# A minibinder against an actinomycete kinase

An aspartate stands at the start of a largely hydrophobic helix in our target, a kinase from Actinomycetes, placing a negative charge beside a run of valine, glycine, leucine and alanine. A neighbouring helix and a more polar, arginine-bearing region complete the site. We compare a series of variants of a 69-residue minibinder against this surface. All structures and binding outcomes here are computed, with no affinity measurements behind them.

The target sequence, possibly one domain of the kinase: METDTGMDVAVLVGLQASGKSTFYRECLSGRYGLVSKGLFPRSARDRQGRQMRLVEEHLAAGRPVAVDNTNPSPREWAPLVELAHAHGATATAYWFPPDVAGSLWRNAAREGRARVPDVGVLATLKRLREPSPADGFDAVRQVRFDGRGGFEVRGRAASAPRGTAARRAPASGRERLLRVKGRRSP

The starting binder: MSIEELSEFLNREVFKAADIPRILALLRLAAGNGIRINTLYEDEYGETRRADFTADETREAIAELEAEL

The predicted pose of the binder on its target:
């Protein structure tokens, strides 16, 4: 039986050209809507605000949504986790472990706006962090190419690798965050 | 070539193609000469970003690439 809401924010995390968009199309698009800064017009201003509004629209409509950007660190994903939880949805990280040479190679073969300078891939690598439950994600799943044109997904929250003790209940840190006092000043 | 000329070259024209040996050679030159990579680029979304690498951060990038080869 599925969870009671079925609502989820899937946050894709990884280098440029790591397979995120392909993974969305092949594995998530049957259920999840898509928000990606790469789909906004080049003339768009405030891409972050636009992203957050679109994610919220999906959640308000009861639709799970995938956010397909590099999302390399808490700076990018923390607002998404908070927004998911504010709407009673889960937040799931899909972690694409860095294959720096592979990303550089695939990026160089791209055309148009999808291609970045190699230094841009390296700049993302510098900031890139592996997401964890400590970041507020309800699940973290590792995604790799399977070598046959598809994907291998591991690390679901309901299943623990050997050697892992019981998973923690939802973090008490989220409970403390949810008990936020109203800020009287500023 | 002076360090200033090498720095200007690396920061203006670095990483034009994914020829991994060339990328490694350029990174090694930057790190070995204490040259900071500090350049603007346009990301995949059309936003201007700054790539800013100290020599140590460049060495970390080299290590990541070498571990894959």
């Amino acid at each position: 039986m599925e969870t009671d809401t079925g609502m989820d924010v899937a946050v894709l995390v990884g280098l440029q050209a790591s397979g995120k968009s392909t993974f969305y199309r092949e594995c998530l698009s049957g259920r999840y809507g898509l928000v990606s800064k790469g789909l906004f017009p080049r003339s768009a201003r405030d891409r972050q605000g636009r992203q957050m509004r679109l994610v919220e629209e999906h959640l308000a409509a009861g639709r799970p949504v995938a956010v397909d950007n590099t999302n390399p660190s808490p700076r990018e994903w923390a607002p998404l986790v908070e927004l998911a939880h504010a709407h009673g949805a889960t937040a799931t990280a899909y972690w694409f472990p860095p294959d720096v040479a592979g990303s550089l190679w695939r990026n160089a073969a791209r055309e148009g706006r999808a291609r970045v300078p190699d230094v841009g891939v390296l700049a993302t690598l510098k900031r890139l962090r592996e997401p964890s439950p400590a970041d507020g994600f309800d699940a973290v799943r590792q995604v790799r190419f399977d070598g046959r044109g598809g994907f291998e997904v591991r690390g679901r929250a309901a299943s623990a690798p050997r050697g892992t003790a019981a998973r923690r209940a939802p973090a008490s840190g989220r409970e403390r965050l949810l008990r936020v006092k109203g800020r009287r000043s500023p | 070539m002076s360090i200033e000329e090498l720095s200007e070259f690396l920061n203006r024209e670095v990483f034009k193609a994914a020829d991994i040996p060339r990328i490694l050679a350029l990174l090694r030159l930057a790190a070995g000469n204490g040259i900071r990579i500090n350049t603007l680029y346009e990301d995949e979304y059309g936003e201007t970003r700054r790539a800013d690498f100290t020599a140590d951060e460049t060495r970390e990038a080299i290590a990541e690439l070498e571990a894959e080869l």

Each trial mutates the working design, meaning the best one so far, and is judged against it.

## The face against the target's 118–126 helix

In trial 1, the L27->I variant's predicted affinity sinks far below that of the starting design. L27, on binder helix 2, rests against target L122, whereas the variant cannot be placed reliably on the kinase. Isoleucine is just as hydrophobic, so I suspect its shape, with a branch next to the backbone.

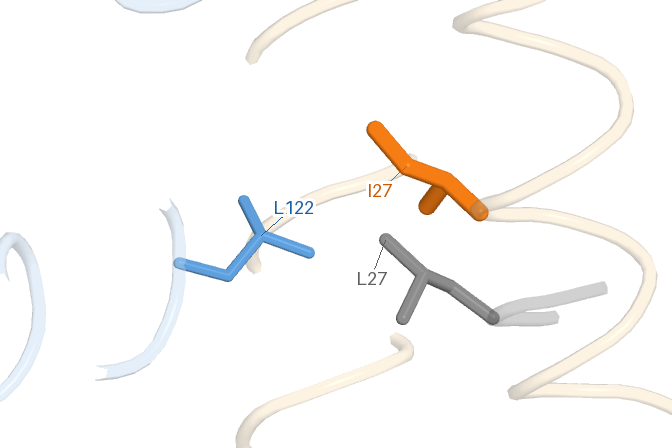
L27->I beside target L122, with the old side chain gray, the new one orange and the target blue. The close-ups each come from a single predicted structure, whose polar contacts are dashed; a bond that most other predictions lack is treated as absent in the text.

For trial 2, A51->I with F53->W, the prediction is that binding is sharply down. On binder strand 2, A51 meets target V119 and F53 covers L122, A123 and K126. The double mutant has no dependable pose. Both side chains grow and may crowd the helix, but we cannot blame either alone.

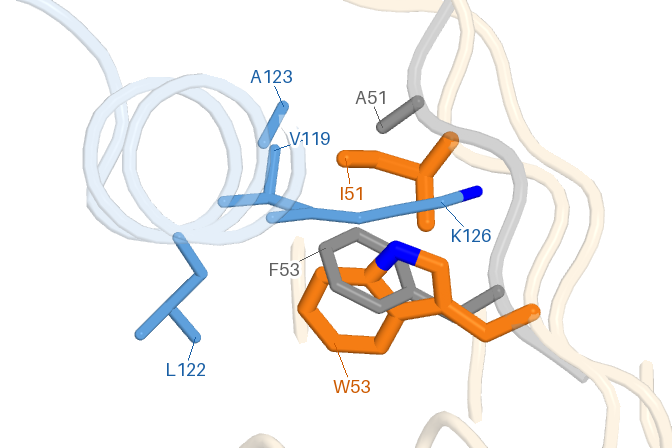
A51->I and F53->W laid onto the earlier pose, with target V119, L122, A123 and K126.

If Y41->L, trial 3, is tested, it is expected to finish far behind the working design. From binder strand 1, the tyrosine lies over target P117, G120 and A123; with leucine, the binding mode is uncertain. Such small residues make a shallow surface that plausibly suits a flat ring better than a branched chain.

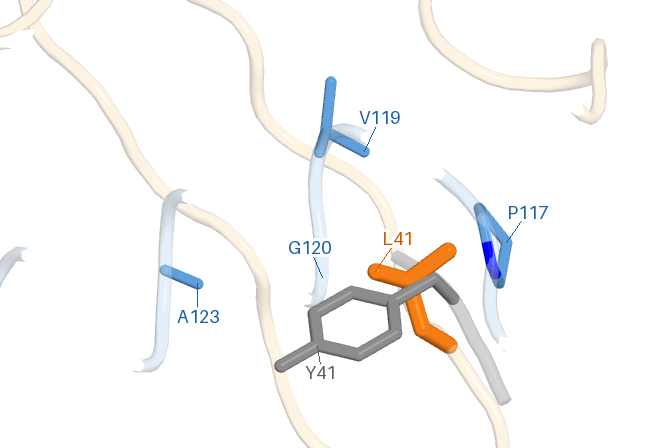
Y41->L with target P117, V119, G120 and A123.

## Along the binder's strands

In trial 4, D52->Y drops the modelled affinity far below the working design's. This strand 2 residue hydrogen-bonds to target K126 through its backbone, and tyrosine keeps that bond. Binder T39 even gains contact with target V119, so the contacts do not explain the loss.

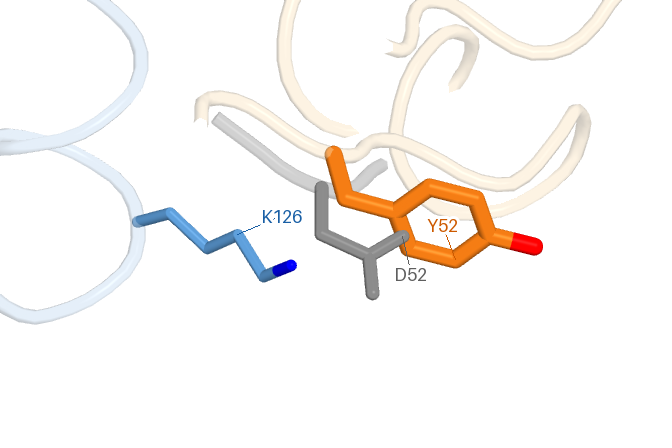
D52->Y next to target K126.

The computed call for trial 5, D43->I, is that binding is far weaker. D43, on binder strand 1, only grazes target R42 and V116, yet the variant yields no convincing complex. Perhaps the aspartate supports the adjoining turn, which presents binder E44 and Y45 to the kinase.

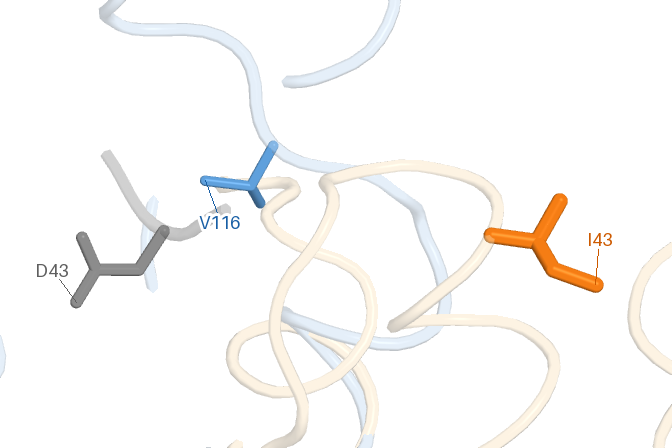
D43->I laid onto the earlier pose, near target V116.

Y41->H, trial 6, is predicted to come out level with the working design. Histidine still covers target P117 and G120, though it gives up A123. Set beside the leucine result, this suggests that the ring matters more than the hydroxyl. Tyrosine stays.

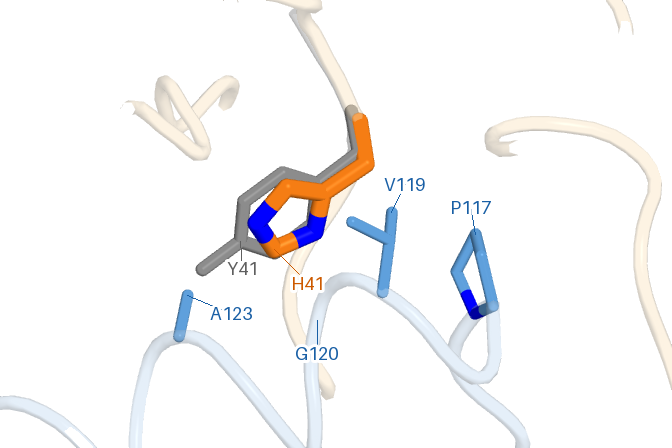
Y41->H against target P117, V119, G120 and A123.

In trial 7, the Y41->T variant's computed affinity falls far below the working design's. No trustworthy pose remains to inspect. Threonine offers a hydroxyl but is short and branched, consistent with a need for a flat ring over target P117 and G120.

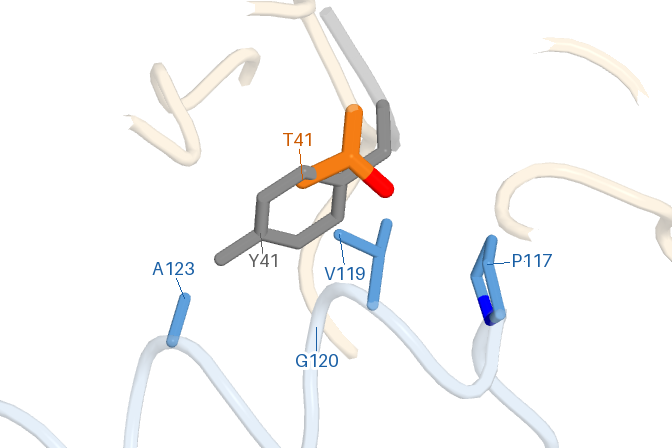
Y41->T alongside target P117, V119, G120 and A123.

## Helix 3 and the neighbouring hydrophobic patch

For trial 8, L65->I with E68->S, predicted binding is up. Both sit on binder helix 3. L65 touches target V100, A101 and L104, while I65 bridges L104 and L122. E68 hydrogen-bonds to the backbone of target V100 and A101, but brings its charge close to target D99. Serine keeps the A101 bond and V100 packing without that charge, and the backbone of binder A17 gains a bond to target R115.

Relief of repulsion is a reasonable explanation, although we cannot separate it from the repacking. Both mutations enter the working design.

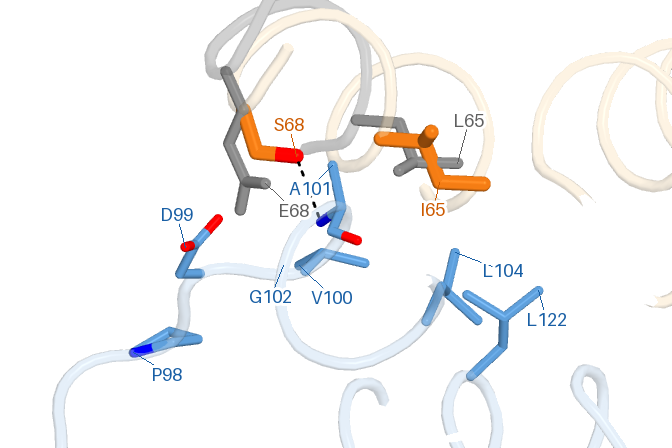
L65->I and E68->S among target D99, V100, A101, L104 and L122.

Put to the test, F53->K, trial 9, is expected to trail the working design by a wide margin. The phenyl ring against target L122, A123 and K126 is gone, and the binder's placement becomes unreliable. Lysine probably covers this patch poorly and may also repel K126.

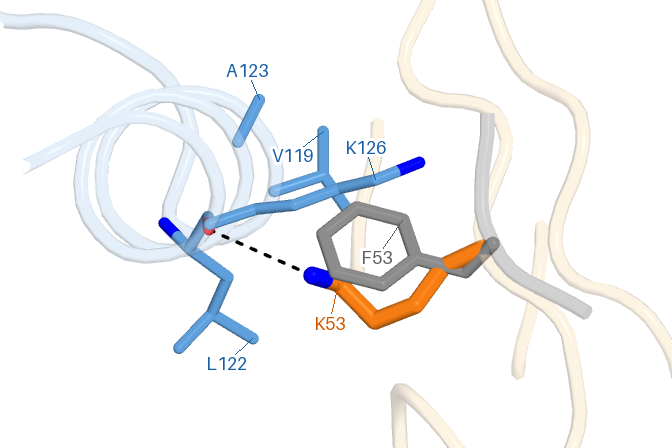
F53->K facing target V119, L122, A123 and K126.

In trial 10, I65->Y takes predicted affinity below the working design's. Tyrosine keeps target L104 but exchanges L122 for V100 and A101. Binder S68 gains contact with target D99, while binder V14, A17 and I20 lose their contacts with V119, R115 and A101, respectively. The bulkier ring may be nudging the binder out of position.

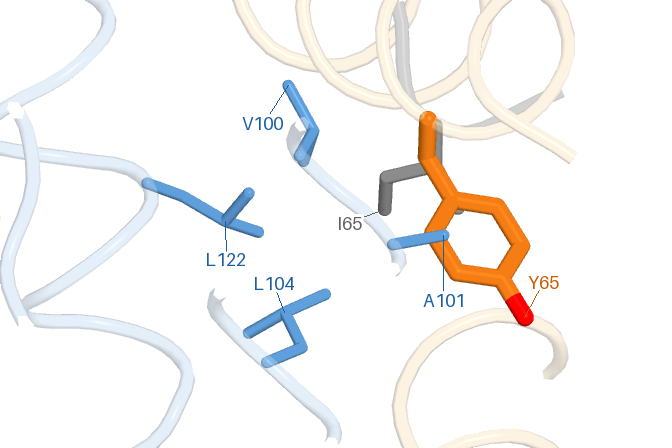
I65->Y with target V100, A101, L104 and L122.

## Helix 1 and the loop that follows

The call for trial 11, D19->K, is that modelled binding is flat. The binder's loop aspartate hardly reaches target D118, whereas lysine forms a salt bridge with it. Binder R12 picks up target W105, and F15 moves from P117 to L104 and W105, but binder V14 and A17 lose V119 and R115. These exchanges may cancel, and an exposed salt bridge is often worth little. D19 stays.

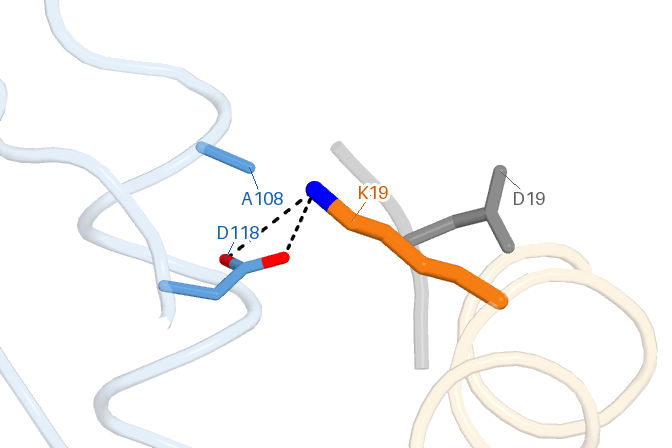
D19->K near target A108 and D118.

V14->W with A51->M, trial 12, is expected to finish even with the working design. Tryptophan on helix 1 meets target V119 as valine does, and methionine on strand 2 keeps V119 while adding L122. Other packing shifts, and binder A17 loses its bond to target R115. The extra bulk seems tolerated without benefit, and neither mutation is kept.

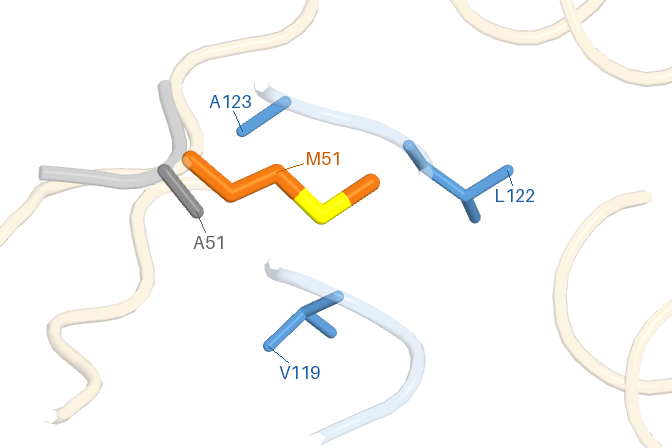
A51->M beside target V119, L122 and A123.

In trial 13, the A18->I variant's predicted affinity stays about level. Binder A18 only brushes target A108, R115 and D118. With isoleucine, the backbone of loop residues 17 to 19 hydrogen-bonds to target D118, while A17 releases R115. The trade brings no evident advantage, so alanine remains.

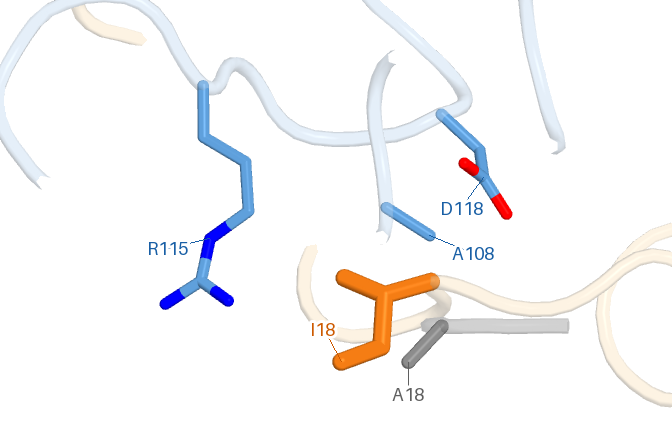
A18->I with target A108, R115 and D118.

For trial 14, A18->N, computed binding is up. The loop makes the same backbone trade from target R115 to D118, but now the side chain also hydrogen-bonds to D118 and to the backbone of target V116. Since isoleucine produces the backbone changes without a gain, the amide's own bonds are the likely difference. N18 joins the working design.

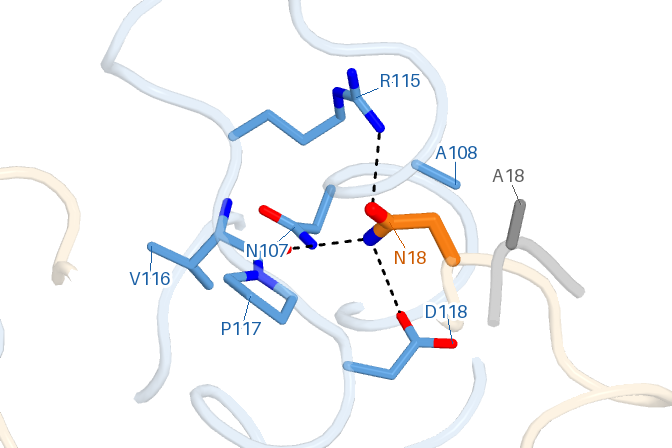
A18->N among target N107, A108, R115, V116, P117 and D118.

## Helix 2 and the hairpin

I20->S with I37->Y, trial 15, is predicted to land far behind the working design. I20, on binder helix 2, nestles against target A101 and L104, which serine scarcely reaches. Position 37, on strand 1, only skims target V119 with either side chain. Some packing appears elsewhere, but binder N18 loses its bonds to target V116 and D118. I suspect the lost hydrophobic contact at position 20, though neither mutation is tried alone.

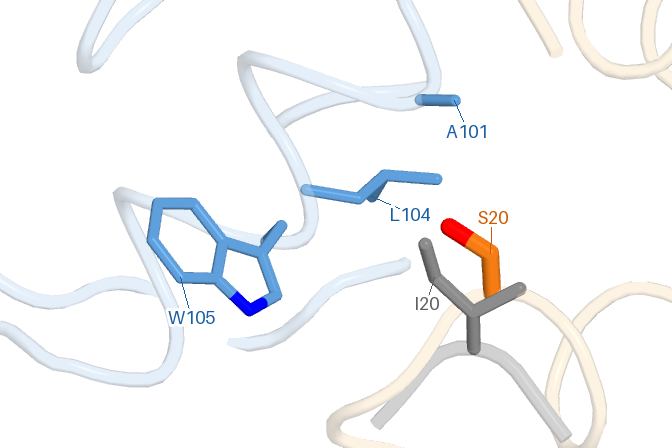
I20->S opposite target A101, L104 and W105.

In trial 16, I23->V with G46->D leaves modelled affinity about where it is. Valine on helix 2 preserves the contact with target D118. On strand 2, where glycine has no steady partner, aspartate forms salt bridges with target R42 and R113, but binder E47 loses its bridge to R47. That loss and the cost of desolvating charges may offset the gains. Neither mutation is carried forward.

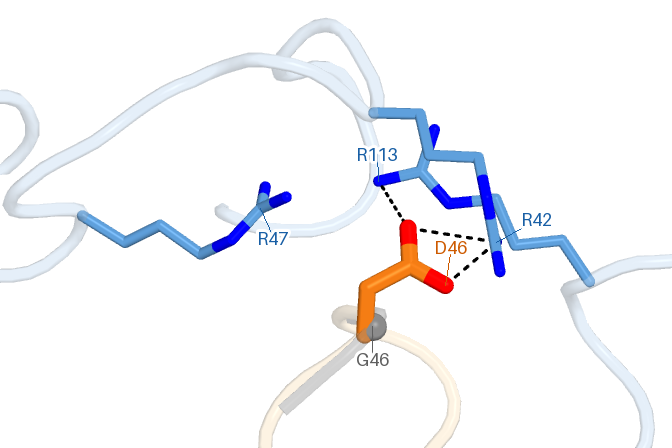
G46->D with target R42, R47 and R113.

## The whole interface

The best of the series is the trial 14 design, carrying A18->N, L65->I and E68->S. It is predicted to bind far better than the start, with a confidently modelled interface.

Its sequence: MSIEELSEFLNREVFKANDIPRILALLRLAAGNGIRINTLYEDEYGETRRADFTADETREAIAEIEASL

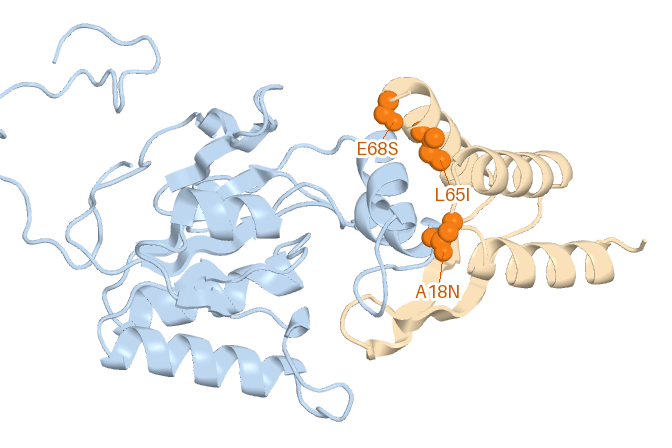
The final complex, with the target pale blue, the binder pale orange and the side chains changed from the start as orange spheres.

The predictions favor a binder that fits closely over the target's two adjacent helices. That means a flat ring, tyrosine or histidine, at binder position 41 over target P117 and G120, and phenylalanine at 53 against L122, A123 and K126. Aliphatic side chains at binder positions 20 and 65 suit target L104, though the evidence for 20 comes from a paired mutation.

Around that core, they favor small, neutral hydrogen-bonding groups: asparagine at 18 for target D118 and the V116 backbone, and, together with I65, serine at 68 near the acidic D99. Binder E44, Y45, E47 and E57 also engage target Q16, T70, R47 and K126, respectively, but are never varied.

The predictions argue against leucine or threonine at 41, lysine at 53, tyrosine at 65, and the pairing of I51 with W53. They also favor keeping binder L27, D43 and D52, whose replacements cost more than their modest contacts would suggest. Added salt bridges and extra bulk bring no predicted gain in these variants, where each comes with contacts lost elsewhere.